The target is a STAS/SEC14 domain-containing protein from Sorangium. Its binding site is a largely hydrophobic surface of helices and strands, edged by loops and a few polar side chains.

Target sequence: MTKPSMLFDTTEHVLIAVHGREPPSDEEWESYMQAAGSLPPTCTKTLVVTAGGGPNAKQRASINDYVSKTALTVAICTDALLVRQIGTALSWFNPRVKAFRGSDVVAALRYLEITGPEAAEVQHKVTKMRLEIEGRPSRAPR

The starting design is a three-helix, 66-residue minibinder: SSASLFFEIFLYFFALEKEDSEEARELRREFLRIIREIRRGRRNPREVIRKLRSLLRKMRRIFDRN

Here is the predicted structure of the unmutated complex.
Amino acid sequence: MTKPSMLFDTTEHVLIAVHGREPPSDEEWESYMQAAGSLPPTCTKTLVVTAGGGPNAKQRASINDYVSKTALTVAICTDALLVRQIGTALSWFNPRVKAFRGSDVVAALRYLEITGPEAAEVQHKVTKMRLEIEGRPSRAPR
Amino acid sequence: SSASLFFEIFLYFFALEKEDSEEARELRREFLRIIREIRRGRRNPREVIRKLRSLLRKMRRIFDRN
């Protein structure tokens, strides 16, 4: 069975995208974009967690169009060093996008102002989706 | 708007991070030069935005060729 390249889920205020190492399939991306287009107006936060993968050229065009029409705040959890460096440098412009270490979902949720039961729900969903995409057992204690 | 520009730059830096070409290395150096200028505080914000848009156009040419 082929592992997915990307999964998504939602909570009341957060759209969650979890990527592996490869771009999403066209089917995965279309599903994600349809879900994003159907969200209530109160869902204005996006959490992206990635092992290094992200949208390909066609997919970037569609997400850029979506972001241009929607007032979003985005947190990105990644170990990509240059992406974190750009986040730090651009913070001077308050860009409504911020990068965090791949493991630091808690800090990302704090930035998105997501707390309490919803934060726990998001953390649970991220863990579940990461496991399905990466196949990593819980080998390290928390 | 400027917010859309910053999001797009984040998107393209994922592609840039993974690319080992000479073109990618030059774009990384160009970005670092822009960042140094921001940190020095010697640039007006409009000029910095113009340079970031120019950088984005170059990244699009490399990564959106299909």

All structures and binding outcomes here are computed, not measured. Each variant mutates the baseline, the best binder so far, beginning with this starting design.

## Variant 1

If A3→R, R39→M and L52→M are engineered into this binder, the target is predicted to find it a looser partner. The original residues only graze the target's P95, T88 and L90, respectively. The variant cannot be placed reliably, so contacts don't explain the loss.

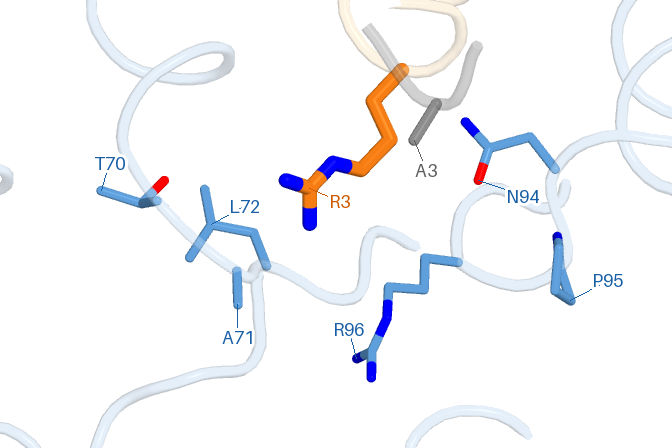
A3→R near target P95 and R96, with the old side chain gray, the new one orange and target residues blue. Each close-up shows one of several predicted models, with close polar atoms joined by dashes; the text goes by what most predictions agree on, which may be fewer bonds.

## Variant 2

F7→Y and P45→N on the target: probable impairment. Binder F7 sits among target I63, V67, V74 and V97, while P45 brushes target F93. No dependable structure emerges, but burying a hydroxyl in F7's oily surroundings could be costly.

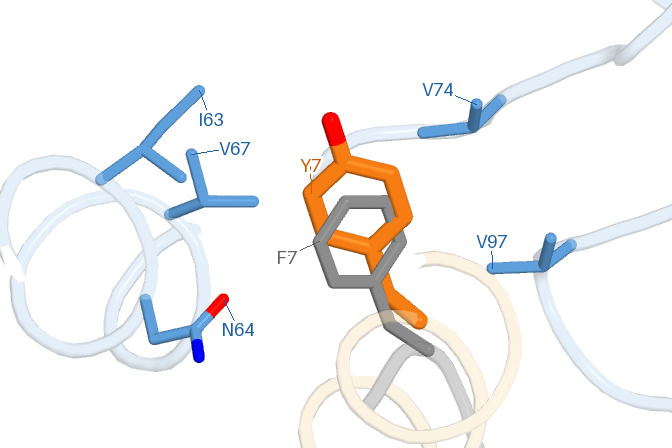
F7→Y among target I63, V67, V74 and V97.

## Variant 3

The L11→W, E17→S, D64→E variant is one to drop, with weaker predicted binding. In the baseline, L11 rests against target P55, R60 and I63, E17 hydrogen-bonds to the target backbone at L81 and L82, and D64 forms a salt bridge with target R60. The new arrangement is uncertain, though crowding by tryptophan or serine's shorter reach might hurt.

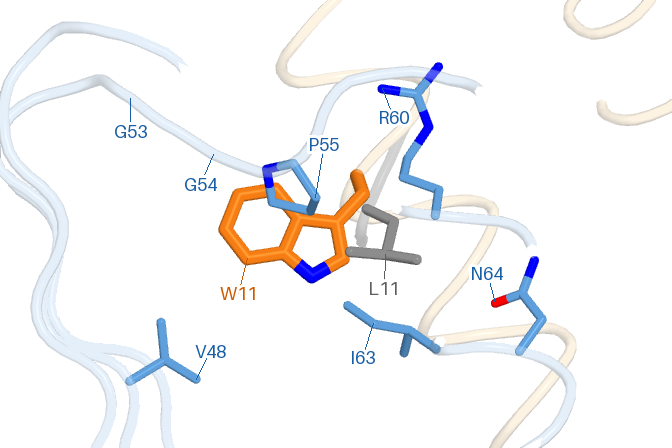
L11→W beside target P55, R60 and I63.

## Variant 4

Following F13→V and F63→V, predicted binding is greatly enhanced, and this becomes the baseline. V13 keeps target L82 and I86 and adds V83. Binder position 63 retains its backbone hydrogen bond to target R60, while binder F14 trades target I76 and T78 for G52 and G53. A smaller residue at 13 may let the first helix settle better, but neither mutation is tested alone.

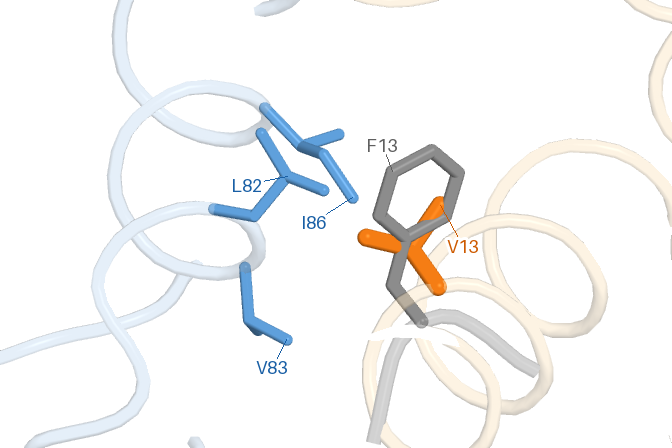
F13→V beside target L82, V83 and I86.

## Variant 5

Modelled binding by the F10→R, L11→Y variant trails the baseline's by far. Binder F10 fills a pocket that includes target I76, V83, I86 and V97, and L11 touches target P55 and R60. The variant's placement is unclear, but a charge in that greasy pocket is a plausible problem.

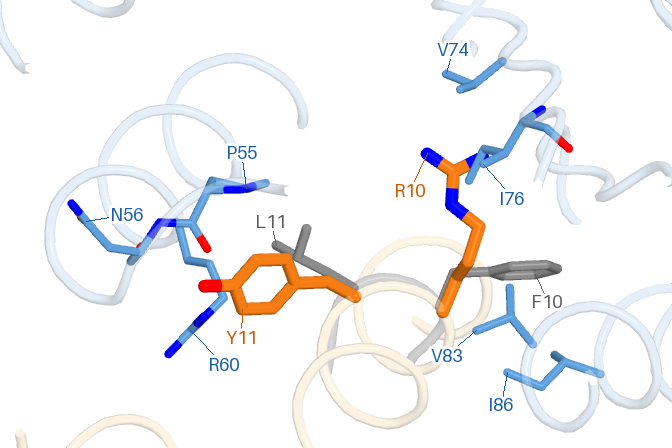
F10→R and L11→Y laid onto the baseline's pose, near target P55, R60, I76 and V83.

## Variant 6

With A3→L, F14→Y and P45→K built in, the target is expected to find this binder a much tighter partner. All three carry forward into the new baseline.

Where A3 hardly reached the target, L3 meets its V67, L72, R96 and V97. Y14 keeps an aromatic ring against the target and adds hydrogen bonds to its T50 and the backbone of G52 and G53. K45, like the proline, lies against target W92 and F93. Both the added hydrophobic cover and the new hydrogen bonds could contribute.

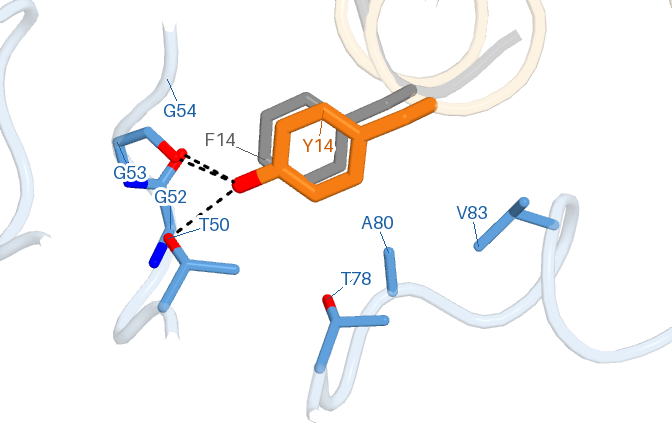
F14→Y beside target T50, G52 and G53.

## Variant 7

Y14→Q, K45→L and L52→I on the target: probable impairment, and a large one. Q14 hydrogen-bonds to target G52 and T78 but gives up tyrosine's contacts with T50, G53 and A80. L45 loses target W92, while I52 settles against target L90. Polar bonds alone may be a poor substitute for the ring.

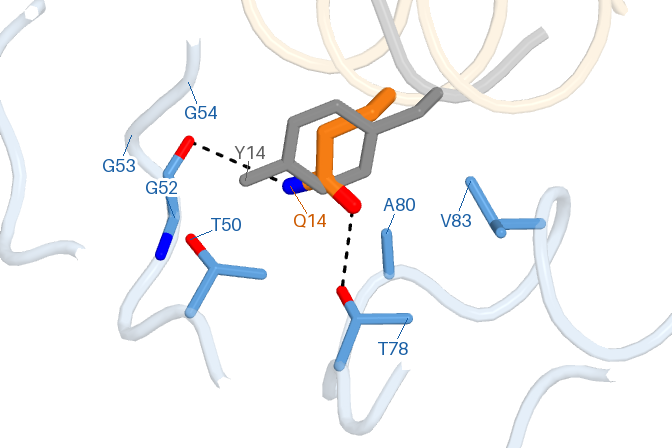
Y14→Q near target T50, G52, G53 and T78.

## Variant 8

The E8→Q, L11→M, L32→R variant is dropped, as it is computed to bind worse. Q8 loses the hydrogen bond to target N64, and M11 swaps target P55 for I63. R32 only skims target L82 and Q85, where leucine fitted closely. The weakened contacts at binder positions 8 and 32 are both reasonable suspects.

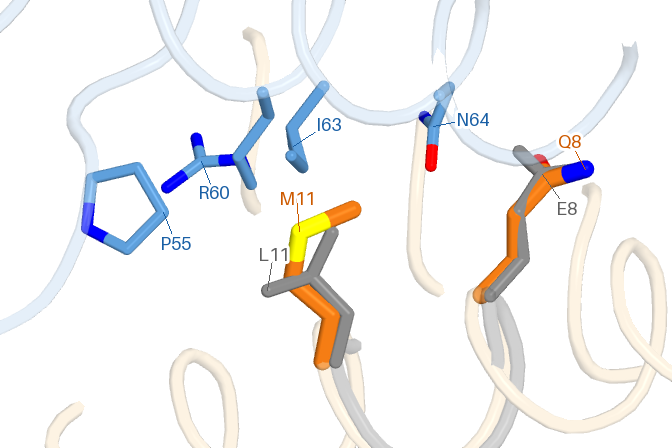
L11→M and E8→Q near target P55, R60, I63 and N64.

## Variant 9

Following E8→Q, F10→L and L11→M, predicted binding is sharply reduced. This time Q8 keeps its bond to target N64, and M11 adds target I63. L10 gains target G87 and L90 but loses V83, V97, K98 and A99, suggesting that leucine cannot fill the pocket as the ring does.

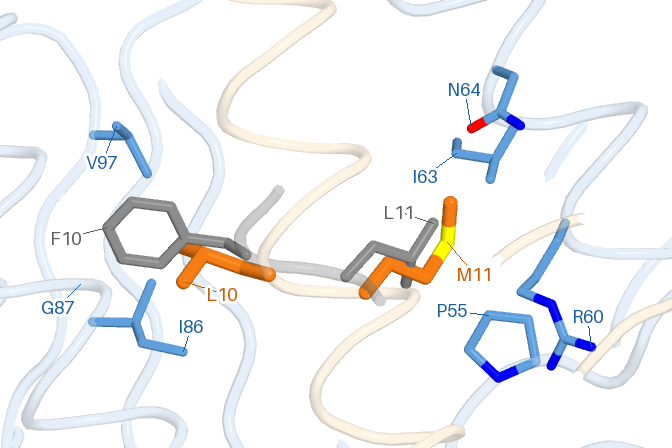
F10→L and L11→M near target R60, I63, I86 and G87.

## Variant 10

Computed binding by the F10→W, E17→M, R28→M variant falls far behind the baseline's. W10 stays in the pocket but loses target I86 and K98, and M28 still touches target L82. M17 cannot make glutamate's hydrogen bonds to the target backbone at L81 and L82. Either the larger ring or that missing anchor could be responsible.

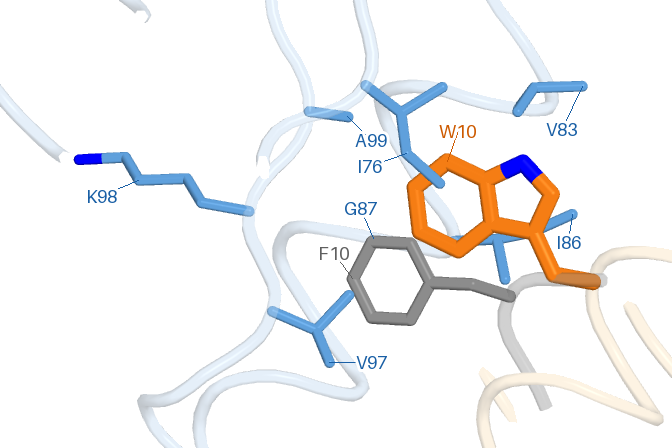
F10→W among target I76, V83, G87 and V97.

## Variant 11

If F10→L and R28→K go into this binder, the target is predicted to find it a much looser partner. K28 preserves the contact with target L82, whereas L10 touches only target I86, G87 and L90. Its withdrawal from the pocket's strand residues looks like the larger cost.

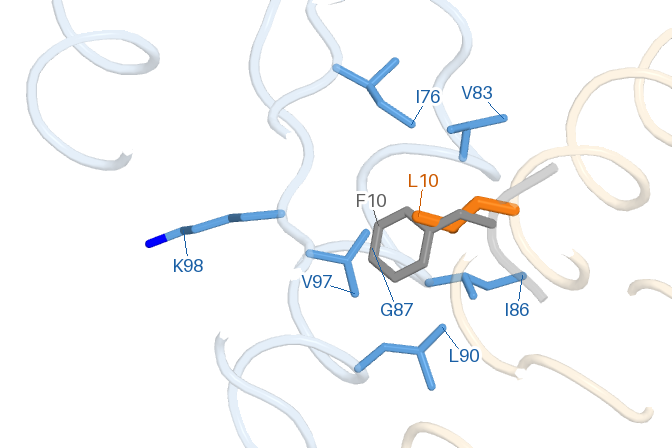
F10→L near target I76, I86, L90 and V97.

## Variant 12

F10→L and L11→M on the target: probable severe impairment. L10 again loses target I76, V83 and V97 through A99, while M11 exchanges target P55 for I63. An underfilled pocket is once more the likely explanation.

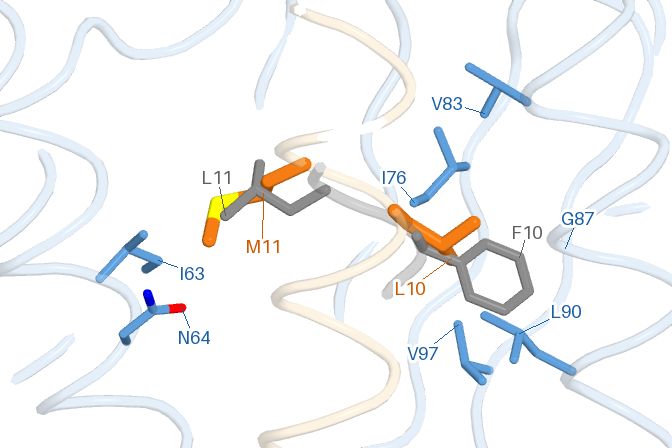
F10→L and L11→M near target I63, I76, V83 and L90.

## Variant 13

The F6→N, L11→Q, K45→R variant is a discard, with far weaker binding expected. Baseline F6 nestles against target L90, F93 and P95, L11 against target P55 and R60, and K45 against target W92 and F93. There is no trustworthy model of the new contacts, but making two hydrophobic residues polar may undermine the packing.

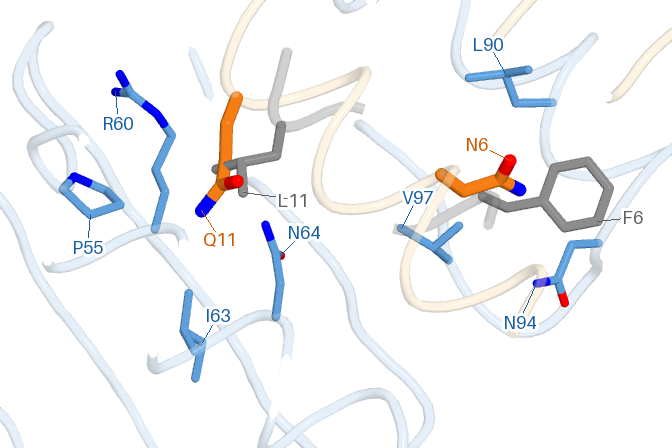
F6→N and L11→Q near target P55, R60, L90 and N94.

## Variant 14

Following R28→V and I49→F, modelled binding is greatly reduced. V28 still meets target L82, but F49 loses isoleucine's contact with target F93 and finds no lasting replacement. These modest changes don't fully explain so large a drop.

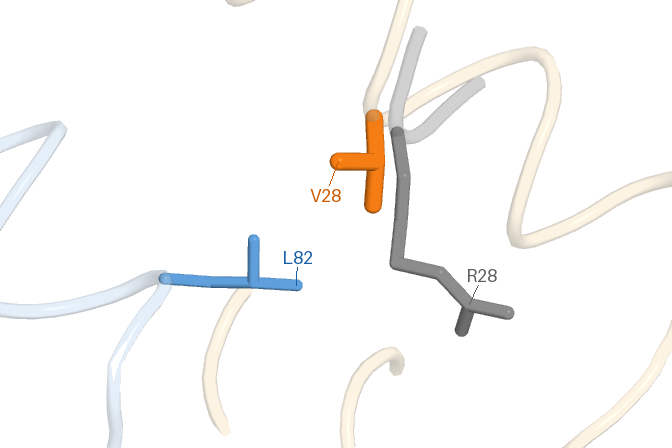
R28→V beside target L82.

## Variant 15

Predicted binding by the F7→I, F10→Y, K45→W variant lags far behind the baseline's. I7 gains target V97 but loses I63 and V67, and W45 loses target W92. Y10 hydrogen-bonds to the target's G87 backbone but surrenders I86, K98 and A99. The new bond apparently cannot make up for the lost packing.

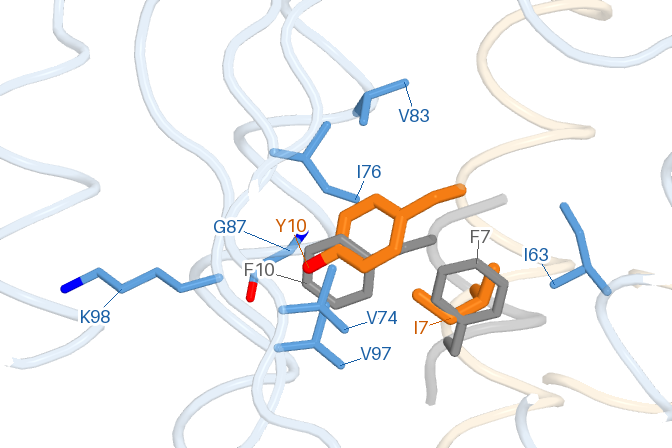
F10→Y and F7→I near target I63, V74, I76 and G87.

## Variant 16

With L11→M and F31→V engineered in, the target is expected to find this binder an essentially unchanged partner, so the baseline stays. M11 trades target P55 for I63, and V31 keeps target L82 and I86. Both positions seem to tolerate these hydrophobic swaps, which further implicates F10→L in variant 12.

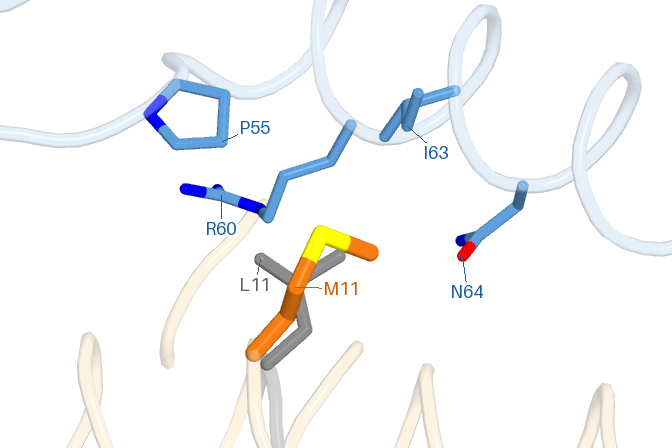
L11→M beside target P55, R60 and I63.

## What this target wants

The best design is variant 6, predicted to bind far better than the start, with a confidently modelled interface. It carries A3→L, F13→V, F14→Y, P45→K and F63→V.

Final sequence: SSLSLFFEIFLYVYALEKEDSEEARELRREFLRIIREIRRGRRNKREVIRKLRSLLRKMRRIVDRN

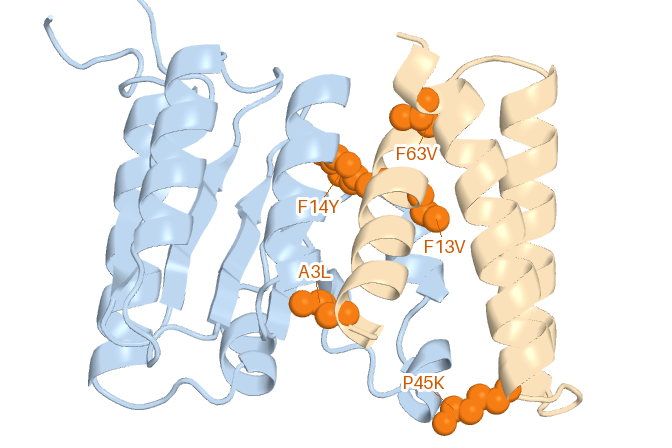
The final complex, with the target pale blue, the binder pale orange and side chains changed from the start as orange spheres.

The predictions favor a binder whose first helix presents a closely fitted hydrophobic face. F10 fills the central pocket, supported by F6, F7 and leucine or methionine at 11. Leucine at 3 and a compact valine at 13 appear to suit this face, although each arrived with other mutations.

Around it, the models favor polar anchors: Y14 for target T50 and the adjacent glycine loop, E17 for the target backbone at L81 and L82, E8 for target N64, and D64 for target R60. From the other helices, L32 covers target L82 and Q85, while K45 and I49 meet target F93.

The predictions argue most consistently against replacing F10, since every variant with leucine, tryptophan, tyrosine or arginine there fares far worse. More tentatively, they discourage making the hydrophobic face polar, removing the ring at binder position 14, or giving up E17's hydrogen bonds.